The target is a flavodoxin-like domain-containing protein from Methanomassiliicoccus sp.; the sequence used may be a single domain of it.

Target sequence: MKGMVAYDSVNGNTRQVAEAIAEVLKDGGLDVEIFSVKDRAPAEVTGDVLFIGSPTRGGKMTKPTKVFVEGLNAEVWRGKEVIAFDTLGPLSKDAERRRKQLESIDVGKNAATTIRNAGEERGINFHPQLLHFAVVGMWGPLADDALDKAREVAREIMVGLRKP

Starting binder, 77 residues: QEDILDEIEEVDDAEMLEFMAEYLLEELTSGTTDPRERRKALRLFRAYVEAYLKHAGKNDPAAQEYRRKLREFERKQ

Predicted structure:
Amino acid sequence: MKGMVAYDSVNGNTRQVAEAIAEVLKDGGLDVEIFSVKDRAPAEVTGDVLFIGSPTRGGKMTKPTKVFVEGLNAEVWRGKEVIAFDTLGPLSKDAERRRKQLESIDVGKNAATTIRNAGEERGINFHPQLLHFAVVGMWGPLADDALDKAREVAREIMVGLRKP
Amino acid sequence: QEDILDEIEEVDDAEMLEFMAEYLLEELTSGTTDPRERRKALRLFRAYVEAYLKHAGKNDPAAQEYRRKLREFERKQ
């Protein structure tokens, strides 16, 4: 079984999440490739499971991520497990602004939602769970529990791949 | 980097721009005293404020306050 982990990253935070996911898949016995969306032609990407991750910028995925998703071979990925994840920028310490930020994320102003929507327009069905990982400052770091959460959810998804 | 500034300029959601401007305002007001981090934050604050002005218009009360704070922070540089 071949696992693919595609990411875009500006400050390294999203790359760290992608690496943690890839480690879990490797430990589970998958043949894993991890790569930046800038470094791989999307039409040539093949496998049995694909994780696609982007930092959230202006409530959306990055442009390199958009180019990658829109270029995926829909015949290859139709009927395969495709999972979207993102990193979310820092939340305000002010409770009211924080609440508004969380509401905006809940209504889809995040990279993972925009990845899924773009892929679904190409006929690729996404895993129903969108994965979100918090960043606590302007340039990082990830929230203290972000990598452990990434590993936990990757294990859960991998178990689902092996079920008849 | 120049890519982040171009990315900010292309954001088409005033609410997302306001969120980042408010975060950077908070950082510049009561955040780190590290001169390098402060210069980075100020550069980004300027970019988000200018983008927000284009979407919200110059009569928006938050836009006016951001411009005032931006000038204040730049004088202290």
């Amino acid at each position: 079984m071949k696992g693919m982990v595609a990411y875009d990253s500006v400050n390294g935070n999203t790359r760290q999440v992608a690496e943690a996911i890839a480690e879990v898949l490797k430990d589970g016995g998958l043949d894993v490739e991890i790569f930046s969306v800038k470094d791989r032609a999307p039409a040539e990407v093949t496998g049995d499971v694909l994780f696609i991750g982007s930092p959230t910028r202006g409530g959306k995925m990055t442009k390199p991520t958009k180019v990658f998703v829109e270029g995926l071979n829909a015949e290859v990925w139709r009927g395969k497990e495709v999972i979207a994840f993102d990193t979310l920028g820092p939340l305000s310490k002010d409770a009211e602004r924080r609440r508004k930020q969380l509401e905006s994320i809940d209504v889809g102003k995040n990279a993972a939602t925009t990845i899924r929507n773009a892929g679904e327009e190409r006929g690729i069905n996404f895993h129903p769970q969108l994965l979100h990982f918090a960043v606590v400052g302007m340039w990082g770091p990830l929230a203290d529990d972000a990598l452990d959460k990434a590993r936990e959810v990757a294990r859960e998804i991998m178990v689902g791949l092996r079920k008849p | 980097q120049e890519d982040i500034l171009d990315e900010i300029e292309e954001v088409d959601d005033a609410e997302m721009l306001e969120f980042m401007a408010e975060y950077l305002l908070e950082e510049l007001t009561s955040g780190t005293t590290d001169p390098r981090e402060r210069r980075k934050a100020l550069r980004l604050f300027r970019a988000y404020v200018e983008a927000y002005l284009k979407h919200a218009g110059k009569n928006d009360p938050a836009a006016q306050e951001y411009r005032r704070k931006l000038r204040e922070f730049e004088r202290k540089q």

The structures are computed models, and the effect of each edit was inferred from how a structure prediction model scored the interface; nothing here was measured.

The first candidate carried Y23→F, set against the starting design as the reference. It ranked far worse, so the reference kept its tyrosine. Y23 sits on the binder's second helix, where its ring lay against P90 and M138 in two of the target's loops. The model could not place F23 with any certainty. The edit removes only a hydroxyl group, and no hydrogen bond from that group to the target was seen in the reference, so the contacts do not account for so large a drop.

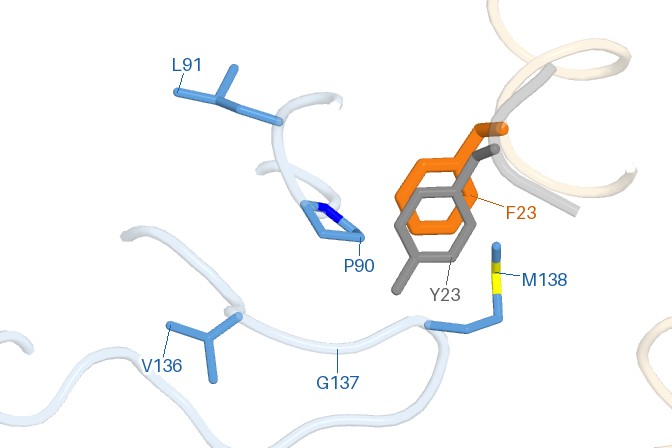
Y23→F in close-up, with the old side chain in gray, the new one in orange and target residues P90, L91, V136, G137 and M138 in blue. Throughout, dashed lines are the polar contacts of just the one model drawn; a bond that most other predictions lack is treated as absent in the text.

Next came E10→L on the binder's first helix. This candidate ranked about level with the reference, which stayed unchanged. E10 had formed a salt bridge with the target's K63, whereas L10 had no lasting contact with the target. Elsewhere, the binder's E26 picked up a hydrogen bond to the backbone of the target's K93. Leucine cannot pair with a lysine's charge, yet losing that pairing had little predicted cost, perhaps because the new bond made up for some of it.

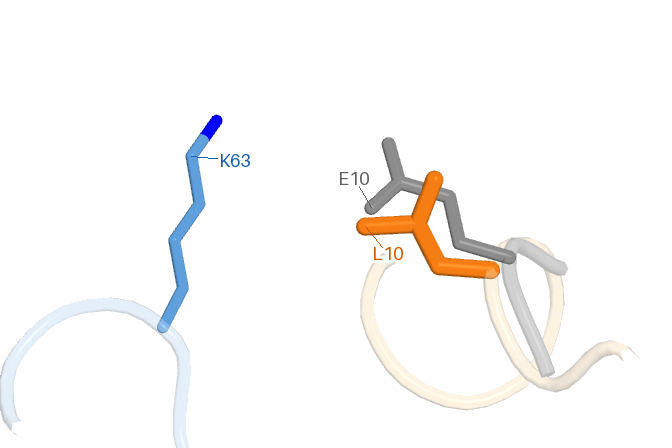
E10→L in close-up, with target residue K63.

I4→L followed, also on the first helix. No real change in binding was predicted, and the reference kept I4. Both the old and the new side chain only grazed the target's R57. Isoleucine and leucine are equally greasy and nearly the same size, so a swap at the fringe of the interface probably gave the model little to distinguish.

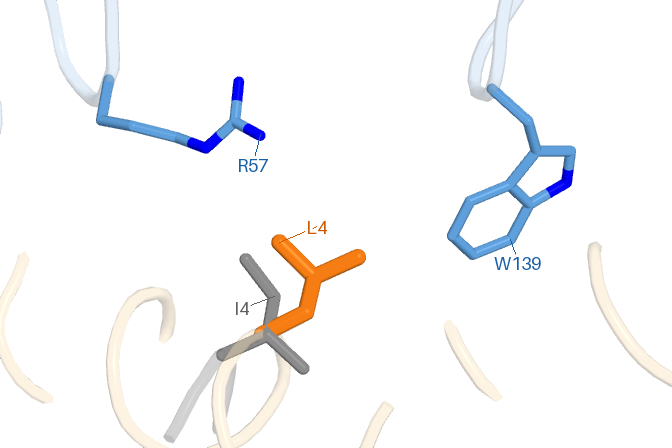
I4→L in close-up, with target residues R57 and W139.

Another candidate combined D12→W + Y23→F. Its modelled interaction was far weaker than the reference's, and neither edit was kept. D12, in the loop after the first helix, had formed a salt bridge with the target's K60, and Y23 had rested against the target's P90 and M138. Neither replacement was placed with confidence. Tryptophan has no negative charge to offer K60, which may have hurt, but Y23→F had already ranked far worse alone against this same reference. The pair therefore does not show what D12→W did.

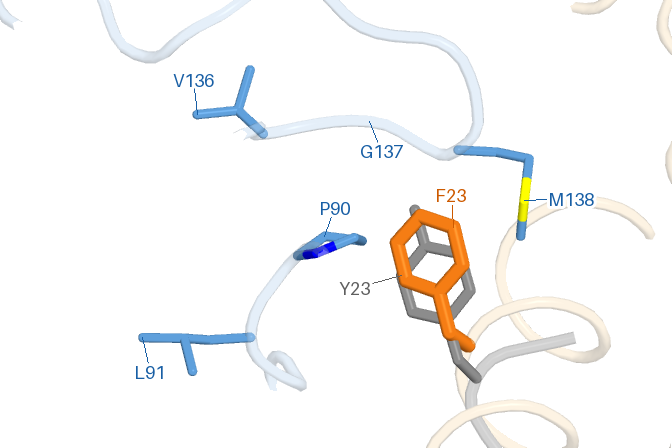
Y23→F in close-up, from the candidate that also carried D12→W, with target residues P90, L91, V136, G137 and M138.

A41→G + L44→V moved the changes to the binder's third helix. The candidate was predicted to bind much more weakly, and the reference stood. A41 had no steady contact with the target, while L44 had been lodged against the target's M138 and W139. The positions of G41 and V44 were both uncertain in the model. Valine is smaller than leucine and probably covers those two large residues less well, while glycine tends to loosen a helix. Either could have contributed, and nothing here separates them.

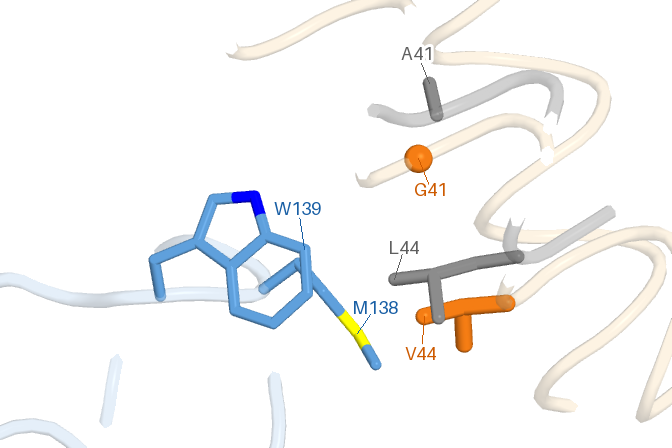
A41→G and L44→V in close-up, with target residues M138 and W139.

F19→M, on the second helix, was tried alone. It ranked far worse than the reference, so F19 remained. The phenylalanine had leaned on the target's Q101; the methionine reached K100, Q101 and S104, nominally a wider contact. At the same time, the binder's E7 gave up its salt bridge with the target's R57, settling against T62 and K63 and hydrogen-bonding to the backbone of K63. Touching more residues evidently did not help in the model. One possible reason is that methionine lacks the size and shape of phenylalanine's ring.

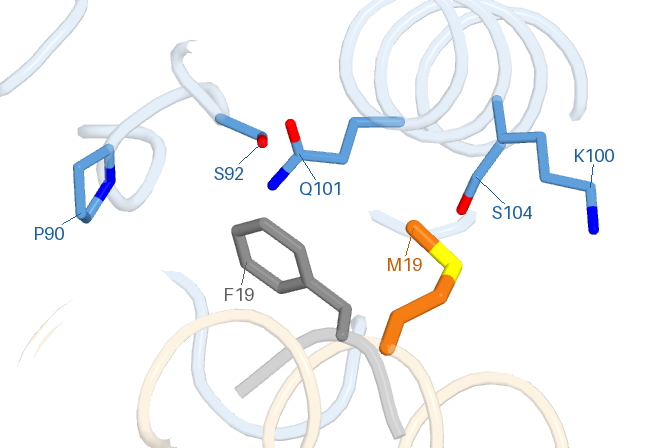
F19→M in close-up, with target residues P90, S92, K100, Q101 and S104.

M16→Q changed a residue one turn earlier on the same helix. This candidate was predicted to bind better than the reference and replaced it, so Q16 was carried forward. M16 had touched the target's G58, G59 and K109. Q16 kept the two glycines, lost K109 and gained a hydrogen bond to the target's S104. The binder's E10 also came to rest against K63, while its E15 lost a salt bridge with K109. The likeliest gain is polarity: glutamine can hydrogen-bond with a serine far more readily than methionine can.

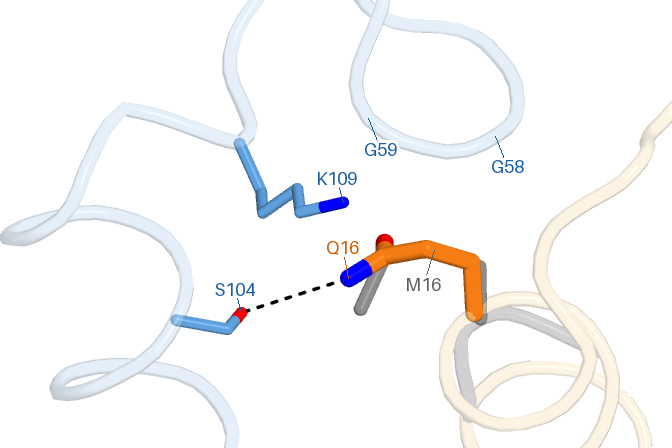
M16→Q in close-up, with target residues G58, G59, S104 and K109.

Against the new reference, E7→D + D12→L was tested. The pair ranked far worse, and both original acids stayed. E7 had been paired with the target's R57 and D12 with its K60, but the model was unsure where either D7 or L12 belonged. Leucine cannot form a salt bridge, and aspartate, though still negative, is shorter than glutamate and may not reach as well. Since the edits came together, the loss cannot be divided between them.

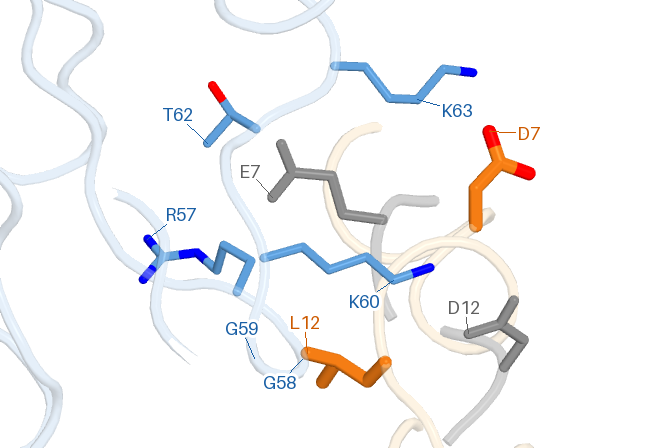
E7→D and D12→L in close-up, with the candidate laid onto the earlier design's pose and target residues R57, G58, G59, K60, T62 and K63 drawn.

F19→W returned to the second helix, this time keeping an aromatic side chain. The modelled interaction became far weaker, and F19 was retained. In the reference, F19 touched the target's K100, Q101 and S104. W19 instead met Q101 and I105 and made a hydrogen bond to the backbone of P90. The binder's Q16 gained a hydrogen bond to the backbone of the target's G59, but E10 no longer rested against K63. Tryptophan is larger than phenylalanine, and the site may not accommodate the extra bulk well, even with new hydrogen bonds.

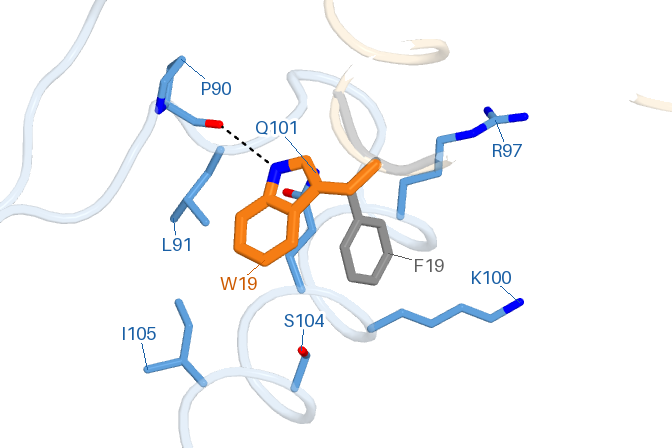
F19→W in close-up, with target residues P90, L91, R97, K100, Q101, S104 and I105.

I4→V + E10→K altered two positions on the first helix. The candidate ranked worse than the reference, which did not change. Position 4 made only a slight contact with the target's V10 before and after. E10 had formed a salt bridge with the target's K63 and lain against it, but K10 had no stable target contact, and the binder's E7 also lost its salt bridge with R57. A lysine facing a lysine should repel it, which is a plausible reason for the decline, though I4→V was not tested separately.

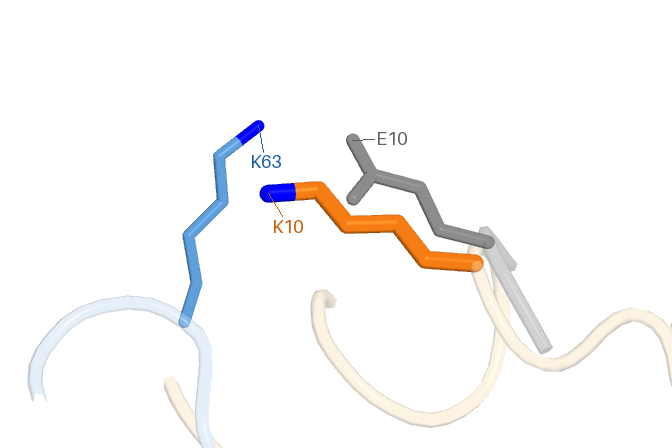
E10→K in close-up, from the candidate that also carried I4→V, with target residue K63.

Q16→H swapped the recently adopted glutamine for another polar residue. It was predicted to bind far more weakly, so Q16 stayed. Glutamine had rested on the target's G58 and G59 while hydrogen-bonding to S104. Histidine can also form hydrogen bonds, but the model found no reliable position for it. Its ring has a different shape from glutamine's slim chain and may fit less well beside the glycines; the uncertain placement leaves that as a guess.

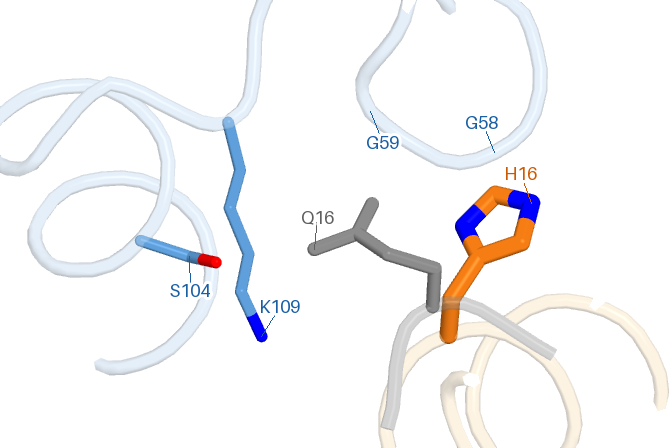
Q16→H in close-up, with target residues G58, G59, S104 and K109.

E7→I + E37→R joined a first-helix edit to one on the third helix. The pair ranked worse, and neither was adopted. I7 still lay against the target's R57 but could no longer form the salt bridge that E7 had made. E37 had been hydrogen-bonded to the target's W139, whereas R37 made only a glancing contact with it. Replacing an acid with a greasy side chain beside an arginine gives up a charge attraction, a likely part of the loss, but the share due to each edit is unknown.

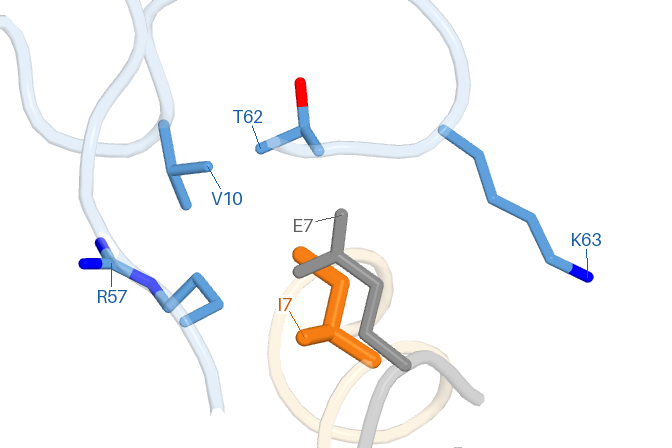
E7→I in close-up, from the candidate that also carried E37→R, with target residues V10, R57, T62 and K63.

E22→A + A41→H changed the second and third helices together. The candidate was predicted to bind more tightly than the reference and took its place, carrying both edits forward. E22 had touched the target's R97 and formed a salt bridge with it; A22 kept the contact without the charge pairing. A41 had scarcely met the target's W139, while H41 lay firmly against it. The binder's E26 also gained contact with S92, and E10 lost its packing against K63. Histidine offers an aromatic surface to the tryptophan, which may have helped, but neither edit was tested alone.

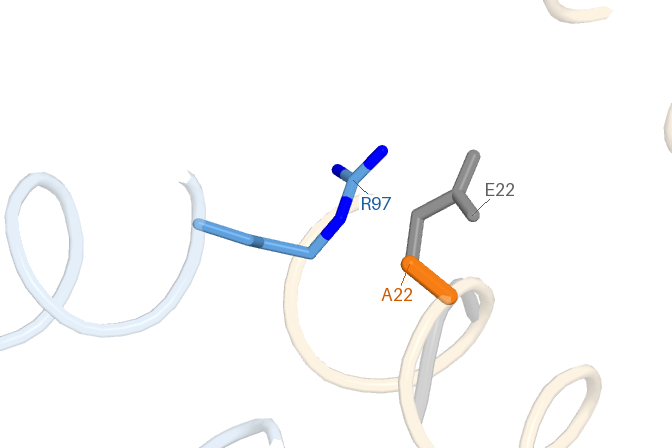
E22→A in close-up, from the candidate that also carried A41→H, with target residue R97.

F19→I was then tried on this updated reference. It ranked far worse, and F19 stayed once more. Phenylalanine had contacted the target's K100 and Q101, but isoleucine kept only Q101. Around it, the binder's E15 came up against K100 and E18 formed a salt bridge with that lysine, while E27 lost its salt bridge with K93. Isoleucine is smaller and has no ring, so it probably fills the space less completely, and the new contact with K100 did not make up the difference.

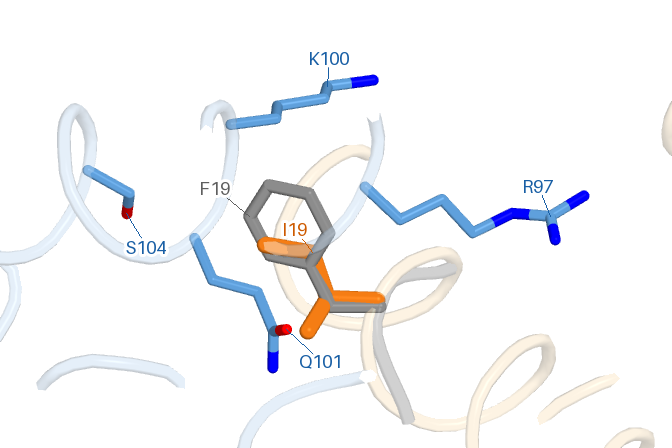
F19→I in close-up, with target residues R97, K100, Q101 and S104.

V11→I made a modest change in the loop after the first helix. Its predicted binding was about the same as the reference's, and V11 was kept. Both side chains lay against the target's G58. Isoleucine is only slightly larger than valine and just as greasy, so the contact probably kept its character.

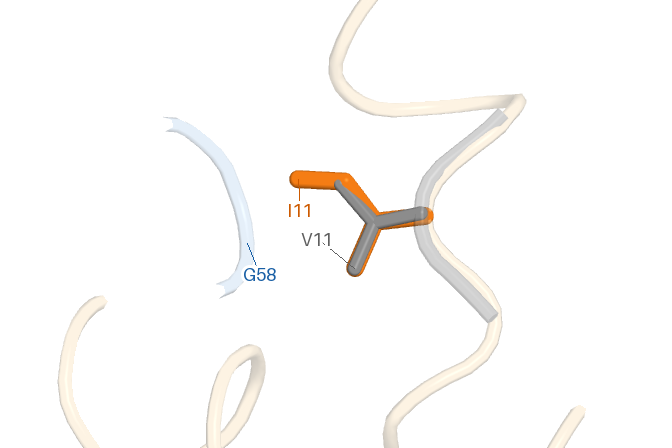
V11→I in close-up, with target residue G58.

E26→Q, on the second helix, removed a negative charge while nearly preserving the side chain's size. The candidate ranked worse, leaving E26 in the reference. E26 had touched and hydrogen-bonded to the target's S92 and also hydrogen-bonded to the backbone of K93. Q26 merely lay against K93, and the binder's Y23 lost its contact with L91. Losing a negative charge beside a lysine probably weakened the attraction, along with the lost hydrogen bonds.

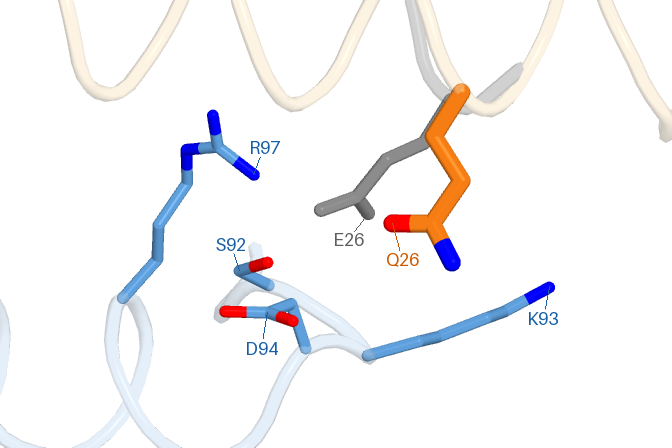
E26→Q in close-up, with target residues S92, K93, D94 and R97.

V11→I + Y23→F brought back two edits already seen separately. This candidate ranked level with the reference, which was left as it was. I11 still rested on the target's G58, and F23 kept P90 and M138 but lost L91. Unlike in the earlier candidates, F23 had a confident position. The reference now carried Q16, A22 and H41, so the cost of removing the tyrosine's hydroxyl appears to depend on the surrounding design. The contacts do not show why.

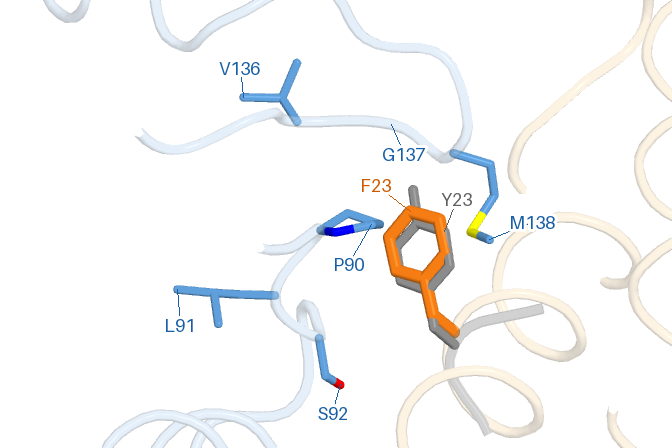
Y23→F in close-up, from the candidate that also carried V11→I, with target residues P90, L91, S92, V136, G137 and M138.

The best design overall was therefore the reference set by E22→A + A41→H, which differs from the starting design by M16→Q, E22→A and A41→H. It ranked far better than the start, and the model was confident of its interface.

Final binder: QEDILDEIEEVDDAEQLEFMAAYLLEELTSGTTDPRERRKHLRLFRAYVEAYLKHAGKNDPAAQEYRRKLREFERKQ

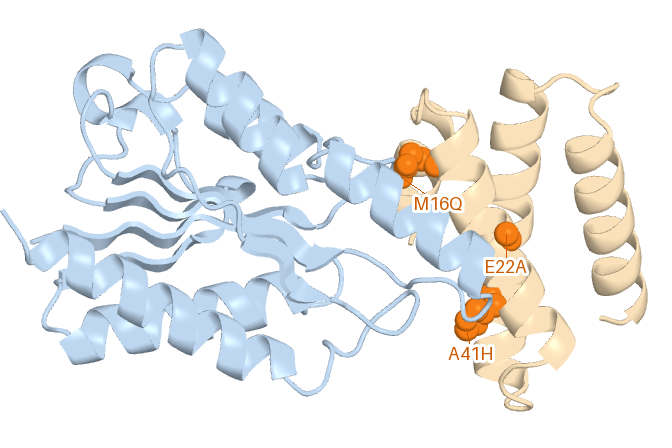
The whole final complex, with the target in pale blue, the binder in pale orange and the side chains that differ from the start shown as orange spheres.

The predictions favor a binder whose second helix carries the center of the interface. Position 19 calls most clearly for phenylalanine beside the target's K100 and Q101: methionine, tryptophan and isoleucine each ranked far worse alone. Position 16 favors a slim polar side chain that can sit on G58 and G59 and bond with S104; glutamine outranked methionine, and histidine fared badly. Position 23 wants an aromatic ring against P90 and M138. Tyrosine is the safer choice, since phenylalanine held level only in the later reference, alongside V11→I.

The target's basic patches favor acids on the binder. E26, near S92 and K93, has the clearest support, because glutamine ranked worse on its own. E7 and D12, facing R57 and K60, are probably worth keeping, although their replacements were only tested in combinations. At position 10, leucine cost little, but lysine opposite K63 came with a worse ranking and is best avoided. An acid is not essential everywhere, since alanine at position 22 was part of an improved pair despite losing a salt bridge with R97.

On the third helix, the target's M138 and W139 seem to want broad, greasy or aromatic cover. L44 and H41 supply it, though the evidence for both comes from paired edits. Positions 4 and 11 tolerate small changes between similar greasy side chains, so they offer little to gain from such swaps.